The binder covered a mixed surface on the CSL zinc finger: a short helix with an exposed tyrosine, strands bearing both charged and hydrophobic side chains, and the C-terminal loop.

Target sequence: MSEEYSQDEAIVVSSISEEYSYISIQKCECGGPLKSKMQSLLFKDNRPFDRLKCECQSCGKEKSFYFDISSFFGKNL

Starting antibody Fv: VH: QVQLQQPGTELVKPGASVKLSCKASGYTFTSYDMHWVKQRPGQGLEWIGHIYPGFDATNYNEKFKRMATLTVDKSSSTAYMQLSSLTSEDSAVYYCARTDDDYPRVLLYWGQGTSVTVSS VL: EIQMTQTTSSLSASLGDRVTISCRASQDISKVVNWYQQKPDGTVKLLIYYADSLRSGVPSRFSGSGSGTDYSLTISNLEQEDIATYFCQQDLSQPYTFGGGTKLEIK

Predicted starting complex, target first:
């Protein structure tokens, strides 16, 4: 169960390019750049989300981003 | 149309490095993840990692993180994997594979693989 | 890390047979599993994605099924060209992992 705000706070995207673009402009609280380290696919209320677990390249703090990928995932099913 | 061209063989001495190439054609190189997969002789497949060329964004299997480095040259539409500090256990076929449009994690197009032999 | 297990490492069958290759995940993977065919020359092709969706251009004698932790690939009416090794692979969570493969031979 997502006890995080992934469904209500997820970033809606229309492609994986938008996921990477979003991460590329994000900064850690310390000001450092973030790098994705792990990806996973999650389902919540039958909707698909990409979780990108990121790490700050300056301080090592971890932060995850949740992307709602409903607009393109599974369209050929 | 979509093609991933890999050299057939590489012979490398123990302790050396090798840089494997995967030249892509027939699609917009910067818009799809490129994955790398290892297969030791007579064995199964292991996922090494992937790179998204548009942002040089890399993800690695932790098992390979210390010896594999993924890069791209956008101007030549070529993905590279550098393997360092090679041992005989690194003798394998190495594939590059591009993902699908609608299932961006599914490995749709595969190169023919490069056979790396590590021997003295 | 999600482990994918193909307990049958090799399998021998006759032309025209129906064969089923099994794959078990160490946890529920919600049908996020693909099947690949590796020919003897090393060529790898996607057959099935998302457990049961047939890739365009793949013969209809190939099918996939399963849910939860248990998945299978079925080949009906076996043909000579089906001599290959078949791998399942989960792409639910990194690191992505493959089953050990099932080598199919025609006797």
């Amino acid at each position: 169960m997502s006890e995080e705000y992934s469904q209500d706070e997820a970033i809606v995207v229309s492609s994986i390019s938008e996921e990477y673009s979003y991460i590329s402009i994000q900064k850690c609280e310390c000001g450092g750049p973030l790098k994705s380290k792990m990806q996973s696919l999650l389902f919540k209320d039958n909707r698909p989300f990409d979780r990108l677990k990121c790490e700050c390249q300056s301080c090592g703090k971890e932060k995850s981003f949740y992307f709602d990928i409903s607009s393109f995932f599974g369209k050929n099913l | 149309q979509v093609q991933l061209q890999q050299p057939g063989t590489e012979l490398v001495k123990p302790g050396a490095s090798v840089k494997l190439s995967c030249k892509a054609s027939g699609y917009t190189f910067t818009s799809y993840d490129m994955h790398w997969v290892k297969q030791r002789p007579g064995q199964g497949l292991e996922w090494i990692g992937h790179i998204y060329p548009g942002f040089d964004a890399t993800n690695y299997n932790e098992k390979f993180k210390r010896m594999a480095t993924l890069t791209v040259d956008k101007s030549s539409s070529t993905a590279y994997m550098q393997l360092s500090s090679l041992t005989s256990e690194d003798s394998a076929v190495y594939y590059c594979a591009r993902t699908d449009d609608d299932y961006p994690r599914v490995l749709l197009y595969w190169g023919q693989g490069t056979s790396v032999t590590v021997s003295s | 890390e999600i482990q994918m297990t193909q307990t049958t490492s090799s399998l021998s069958a006759s032309l025209g047979d129906r064969v089923t290759i099994s794959c078990r995940a160490s946890q529920d993977i919600s049908k996020v599993v693909n099947w690949y065919q590796q020919k003897p020359d090393g060529t790898v092709k996607l057959l099935i994605y998302y457990a049961d969706s047939l890739r365009s251009g793949v013969p209809s004698r190939f099918s996939g099924s399963g849910s939860g932790t248990d998945y299978s690939l079925t080949i009906s009416n076996l043909e000579q060209e089906d001599i290959a090794t078949y791998f399942c692979q989960q792409d639910l969570s990194q690191p992505y992992t493959f089953g050990g493969g099932t080598k199919l031979e025609i006797k």

All structures were computed, and the effect of each replacement was inferred from a model's assessment of the interface rather than measured. Numbering is sequential along each chain. Binder residues are marked VH or VL, and unmarked residues belong to the target.

## VH Tyr52→Arg

The replacement VH Tyr52→Arg, in CDR-H2, was predicted to impair binding severely. The tyrosine had rested against Ile16, Ser17 and Tyr20 of the helix, whereas arginine reached only Ile16 and Tyr20. A flexible, charged side chain was probably a poor substitute for a flat ring here, and the starting design remained the parent sequence.

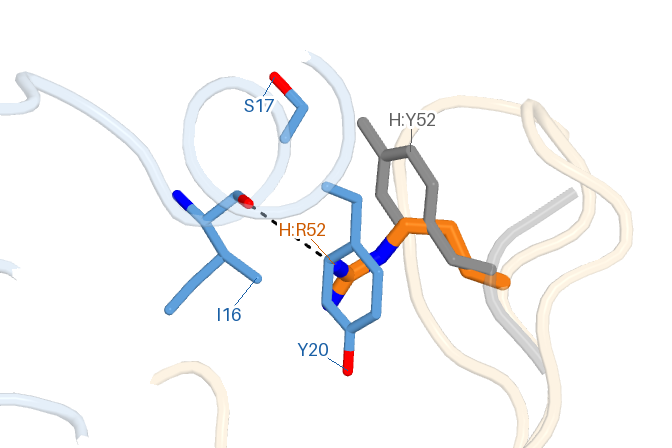
VH Tyr52→Arg, with the old side chain in gray, the new one in orange, and target residues Ile16, Ser17 and Tyr20 in blue. Dashes in these pictures mark polar contacts in a single prediction; some don't hold up in repeat predictions, and the text doesn't count them.

## VL Ser93→Asp

In CDR-L3, VL Ser93→Asp impaired predicted binding and was discarded. Serine had only grazed Met38, Gln39 and Ser40, while aspartate formed a hydrogen bond to Ser40. That bond may not have repaid the cost of stripping water from a carboxylate beside the strand.

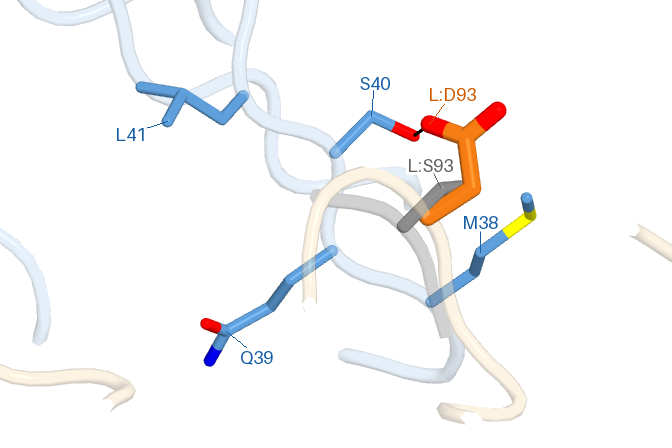
VL Ser93→Asp beside target residues Met38 to Leu41.

## VH Asp100→Val

VH Asp100→Val, in CDR-H3, was predicted to improve binding, and this mutant became the parent sequence. Aspartate had made no persistent contact with the target, but valine lay against the terminal Leu77. Elsewhere, VH Asn59 gained contact with Lys37, VH Tyr103 left Leu77, and VH Asp102 lost a hydrogen bond to Asn76. The benefit could have come from the hydrophobic contact or from removing an unpartnered charge.

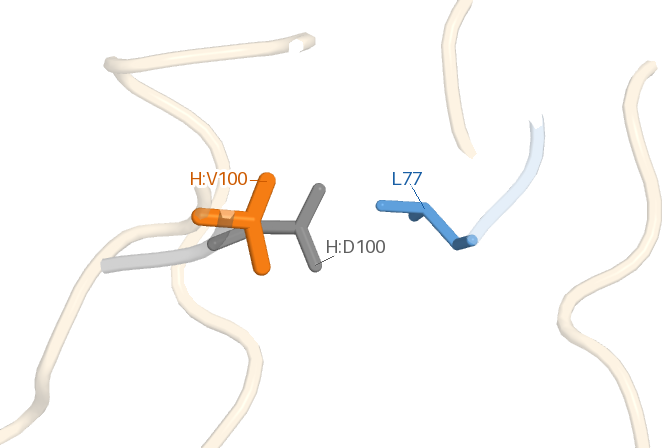
VH Asp100→Val and target residue Leu77.

## VH Asp102→Asn

Predicted binding was essentially unchanged by VH Asp102→Asn, also in CDR-H3, and the parent sequence was retained. Asparagine stayed against Lys75 but lacked the aspartate's hydrogen bonds to the backbone of Lys75 and Asn76. VL Ser56 gained a main-chain bond with Leu77, while VH Asn59 left Lys37. The lost bonds were apparently either minor or offset.

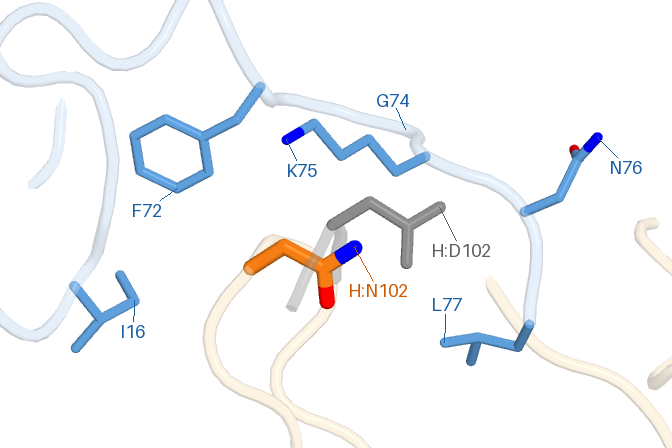
VH Asp102→Asn with the target loop around Lys75 and Asn76.

## VH Asp102→Leu

A hydrophobic replacement at the same site, VH Asp102→Leu, was predicted to be neutral and was not kept. Leucine also preserved the Lys75 contact without the hydrogen bonds, and VH Asn59 again left Lys37. As no compensating bond appeared this time, the position seemed to need neither charge nor polarity.

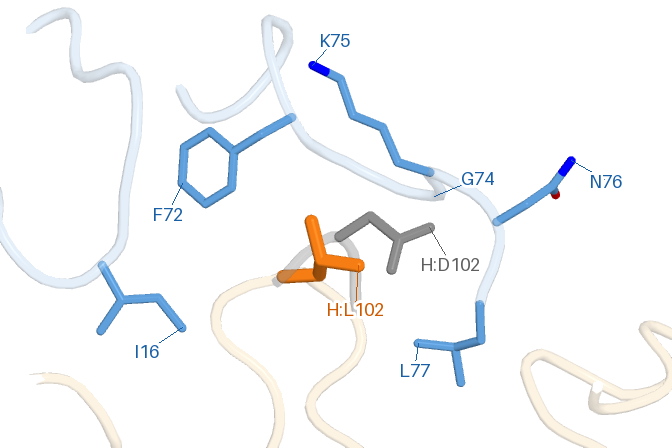
VH Asp102→Leu with target residues including Lys75, Asn76 and Leu77.

## VH Tyr52→His

VH Tyr52→His made little difference to predicted binding, so the tyrosine stayed. In the parent sequence it touched Ser17 and Tyr20 and formed a hydrogen bond to Ser17. Histidine kept only the Tyr20 contact, while VH Val106 and VL Ser56 engaged Leu77. Since histidine and arginine both lost Ser17, their different outcomes suggested that an aromatic ring against Tyr20 mattered more, although they were tested in different parent sequences.

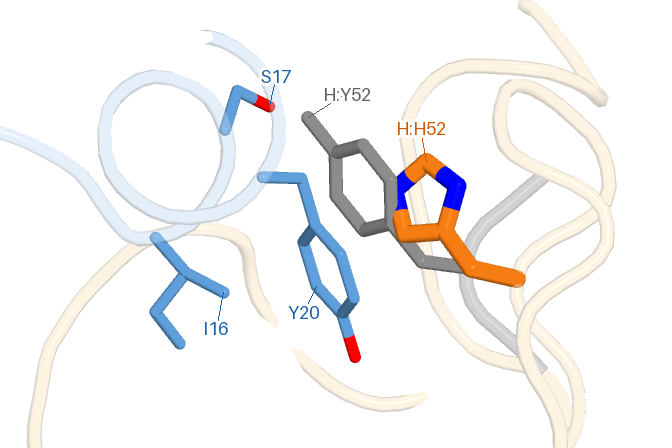
VH Tyr52→His beside target residues Ile16, Ser17 and Tyr20.

## VH Thr58→Gln

The CDR-H2 mutant VH Thr58→Gln was predicted to bind about as well as the parent sequence and was set aside. Threonine had formed hydrogen bonds to Lys35 through its backbone and side chain, whereas glutamine merely brushed Lys35 and Ser36. VH Asp102 gained contact with Phe73, and VH Pro104 with Leu41. Bonds to a flexible lysine often contribute little, which may explain the tolerance.

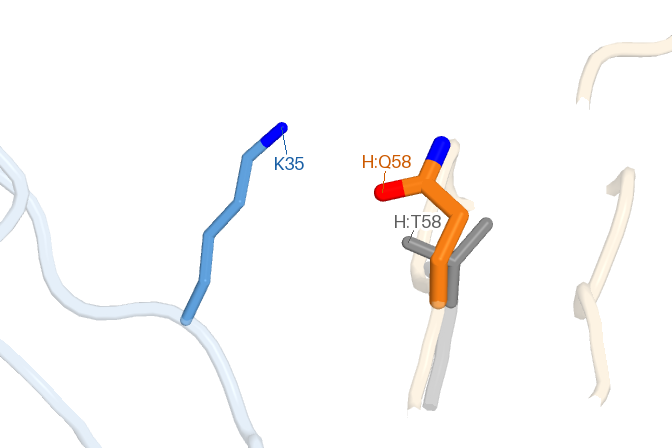
VH Thr58→Gln and target residue Lys35.

## VL Tyr50→Ser

Shortening a CDR-L2 side chain by VL Tyr50→Ser left predicted binding much as it was, and the replacement was not adopted. The ring had leaned on Phe73, while serine had no lasting contact. This aromatic pairing was evidently dispensable, or was balanced by the main-chain bond that appeared between VL Ser56 and Leu77.

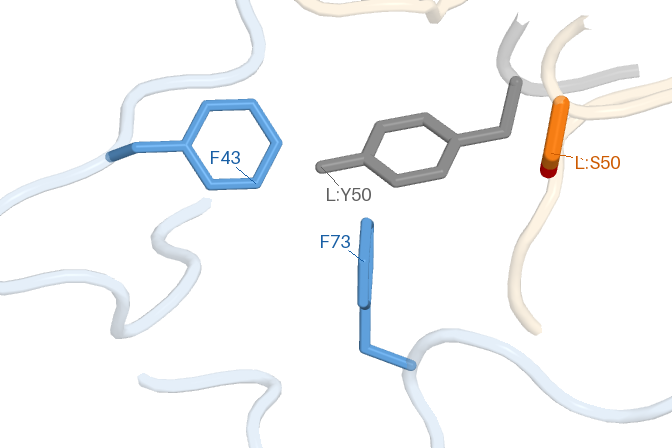
VL Tyr50→Ser with target residues Phe43 and Phe73.

## VH Arg105→Ile

VH Arg105→Ile, in CDR-H3, was predicted to impair binding greatly and was rejected. Arginine had formed a salt bridge with Asp50, whereas the short, nonpolar isoleucine scarcely reached Gln39. New hydrogen bonds from VH Asp101 to Ile16 and Ser17 did not make up the loss, suggesting that the charge pair was an anchor of the interface.

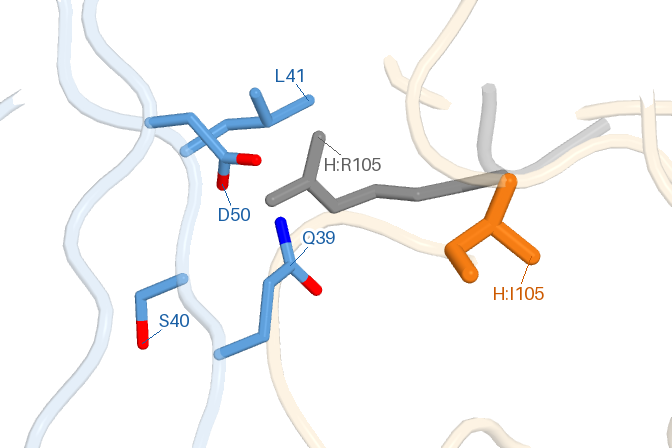
VH Arg105→Ile with target residues Gln39, Ser40, Leu41 and Asp50.

## VH Asp33→Gly

Binding was predicted to be impaired by VH Asp33→Gly, in CDR-H1, and the parent sequence stood. Glycine lost the aspartate's hydrogen bond to Tyr20 and made no stable contact in its place. VH Phe55 also parted from Ser24, although VH Asn59 gained a bond to Ser36. Either the missing bond or greater loop flexibility could have loosened the hold on the helix.

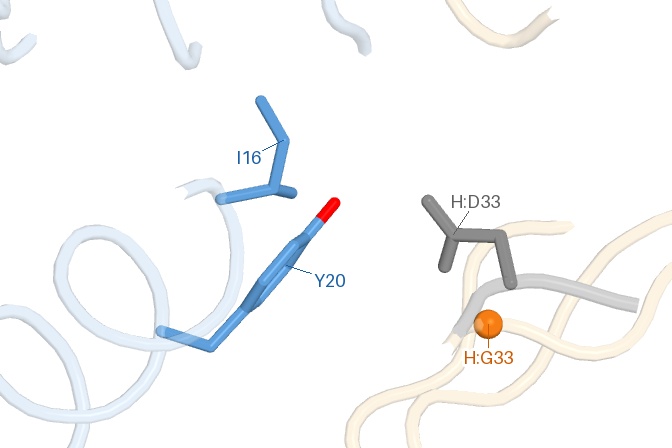
VH Asp33→Gly with target residues Ile16 and Tyr20.

## VH Val100→Trp

VH Val100→Trp had no appreciable effect on predicted binding, and valine was retained. Despite its size, tryptophan made no consistent target contact, so the valine's packing against Leu77 was lost without evident cost. The earlier gain at this position therefore probably owed more to removing aspartate than to touching Leu77.

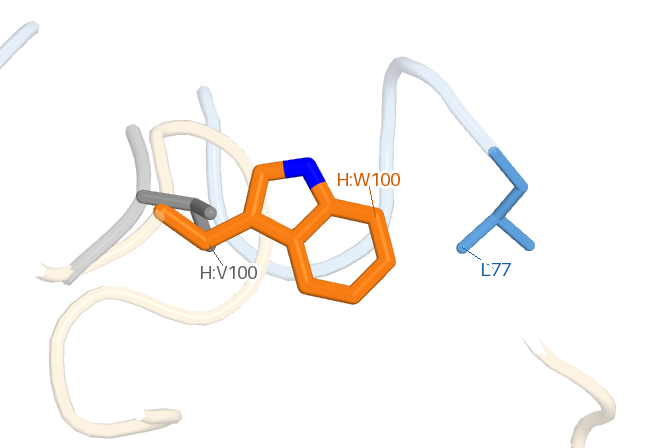
VH Val100→Trp and target residue Leu77.

## VL Gln94→Ile

The CDR-L3 replacement VL Gln94→Ile sharply impaired predicted binding and was dropped. Glutamine had lain along Gln39, bonding to its backbone through both main chain and side chain, whereas isoleucine only skimmed Lys37. The changes spread to CDR-H2, where VH Ala57, VH Thr58 and VH Asn59 lost interactions with Tyr20, Lys35 and Lys37, respectively. New contacts arose from VH Asn59 to Ser36 and from VH Asp101 to Ser15 and Ile16. The glutamine thus appeared to hold the Fv in register with the strand, using an amide that isoleucine lacks.

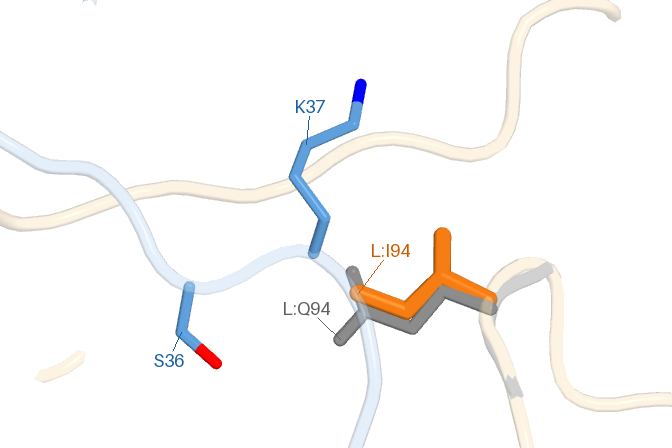
VL Gln94→Ile near target residues Ser36 and Lys37, with the old binder superimposed on the new pose.

## VH Asp33→Ala

VH Asp33→Ala was predicted to impair binding and was not carried forward. As with glycine, the bond to Tyr20 and the contact of VH Phe55 with Ser24 disappeared. New bonds from VH Asn59 to Ser36 and from VH Arg105 to Glu19 and Gln39 did not compensate. Because alanine lacks the backbone freedom of glycine, the missing carboxylate was the likelier cause in both mutants.

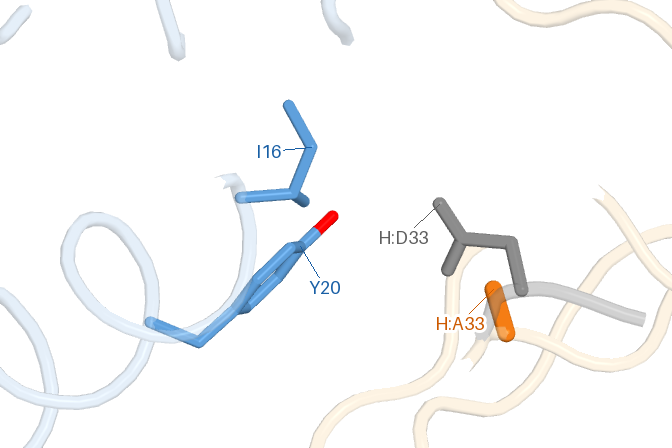
VH Asp33→Ala with target residues Ile16 and Tyr20.

## VH Tyr103→Gly

In CDR-H3, VH Tyr103→Gly was predicted to improve binding and was incorporated into the parent sequence. Tyrosine had covered Phe73 and Gly74, while glycine made only glancing contact with Ile16, Phe72 and Phe73. However, VH Asp101 now formed hydrogen bonds to the backbone of Ile16 and Ser17 and to the Ser17 side chain, while VH Thr58 lost a bond to Lys35. A less bulky, more flexible loop may have settled more easily against the start of the helix, where free backbone amides suit a carboxylate.

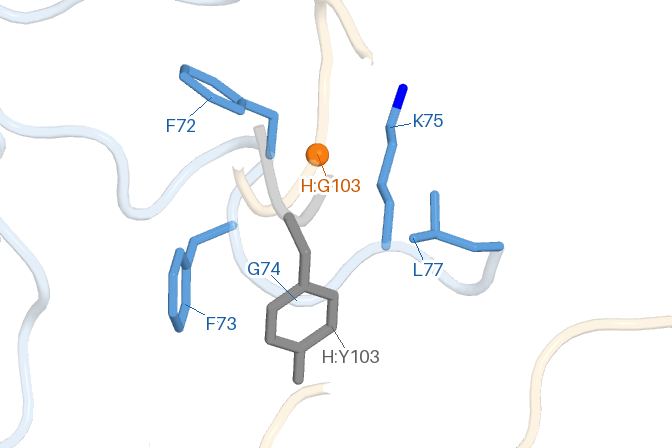
VH Tyr103→Gly with the target loop around Phe73 and Gly74.

## VH Arg105→Tyr

A large impairment of binding was predicted for VH Arg105→Tyr, and arginine was kept. In this parent sequence it formed salt bridges with Glu19 and Asp50 and touched Ile16 and Gln39. Tyrosine formed hydrogen bonds to Gln39 and Asp50 and nestled against Gln39, Leu41 and Phe73, but offered no charge. VH Asp33 lost Tyr20 and VH Asp101 lost its bond with Ile16, although VH Pro104 reached Ile16 and VL Ser93 bonded to Ser40. Together with the isoleucine mutant, this pointed to a need for positive charge.

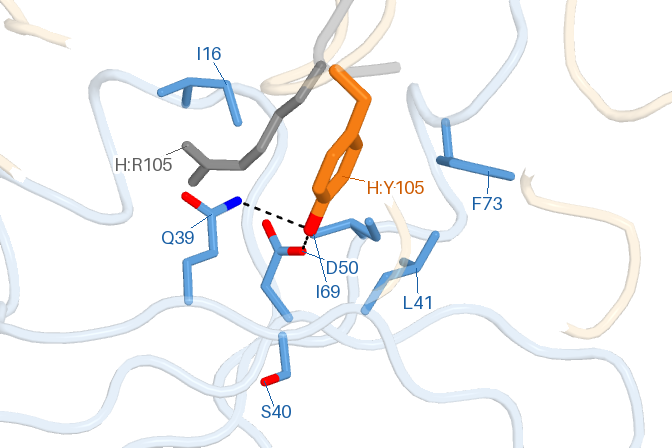
VH Arg105→Tyr with target residues including Gln39, Leu41, Asp50 and Phe73.

## The resulting design

The best design combined VH Asp100→Val and VH Tyr103→Gly. It was predicted to bind far better than the starting Fv, and its interface was modelled with confidence.

Final sequence: VH: QVQLQQPGTELVKPGASVKLSCKASGYTFTSYDMHWVKQRPGQGLEWIGHIYPGFDATNYNEKFKRMATLTVDKSSSTAYMQLSSLTSEDSAVYYCARTVDDGPRVLLYWGQGTSVTVSS VL: EIQMTQTTSSLSASLGDRVTISCRASQDISKVVNWYQQKPDGTVKLLIYYADSLRSGVPSRFSGSGSGTDYSLTISNLEQEDIATYFCQQDLSQPYTFGGGTKLEIK

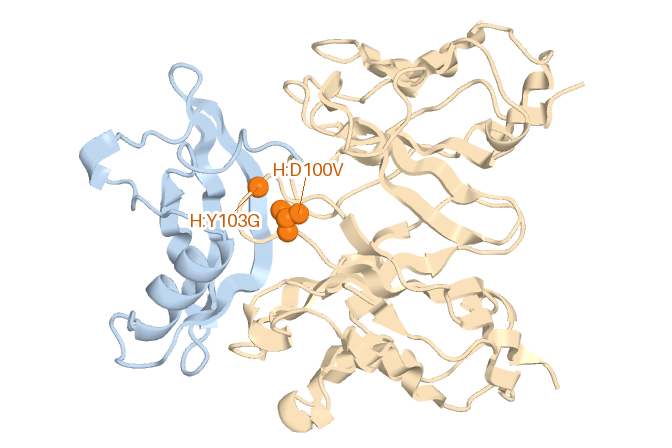
The final complex, with the target in pale blue, the binder in pale orange, and side chains that differ from the start as orange spheres.

The predictions favored an interface carried by arginine at VH 105, facing Glu19 and Asp50, and by glutamine at VL 94, bonded to the backbone of Gln39. Tyr20 was best met by an aromatic ring at VH 52 and a hydrogen-bonding aspartate at VH 33. CDR-H3 fared better with an uncharged, hydrophobic residue at VH 100 and glycine at VH 103, whereas VH 58, VH 102 and VL 50 tolerated the replacements tried. The predictions argued against aspartate at VL 93 or VH 100, arginine at VH 52, and trading the polar anchors at VH 33, VH 105 and VL 94 for small or hydrophobic side chains, even where new contacts appeared.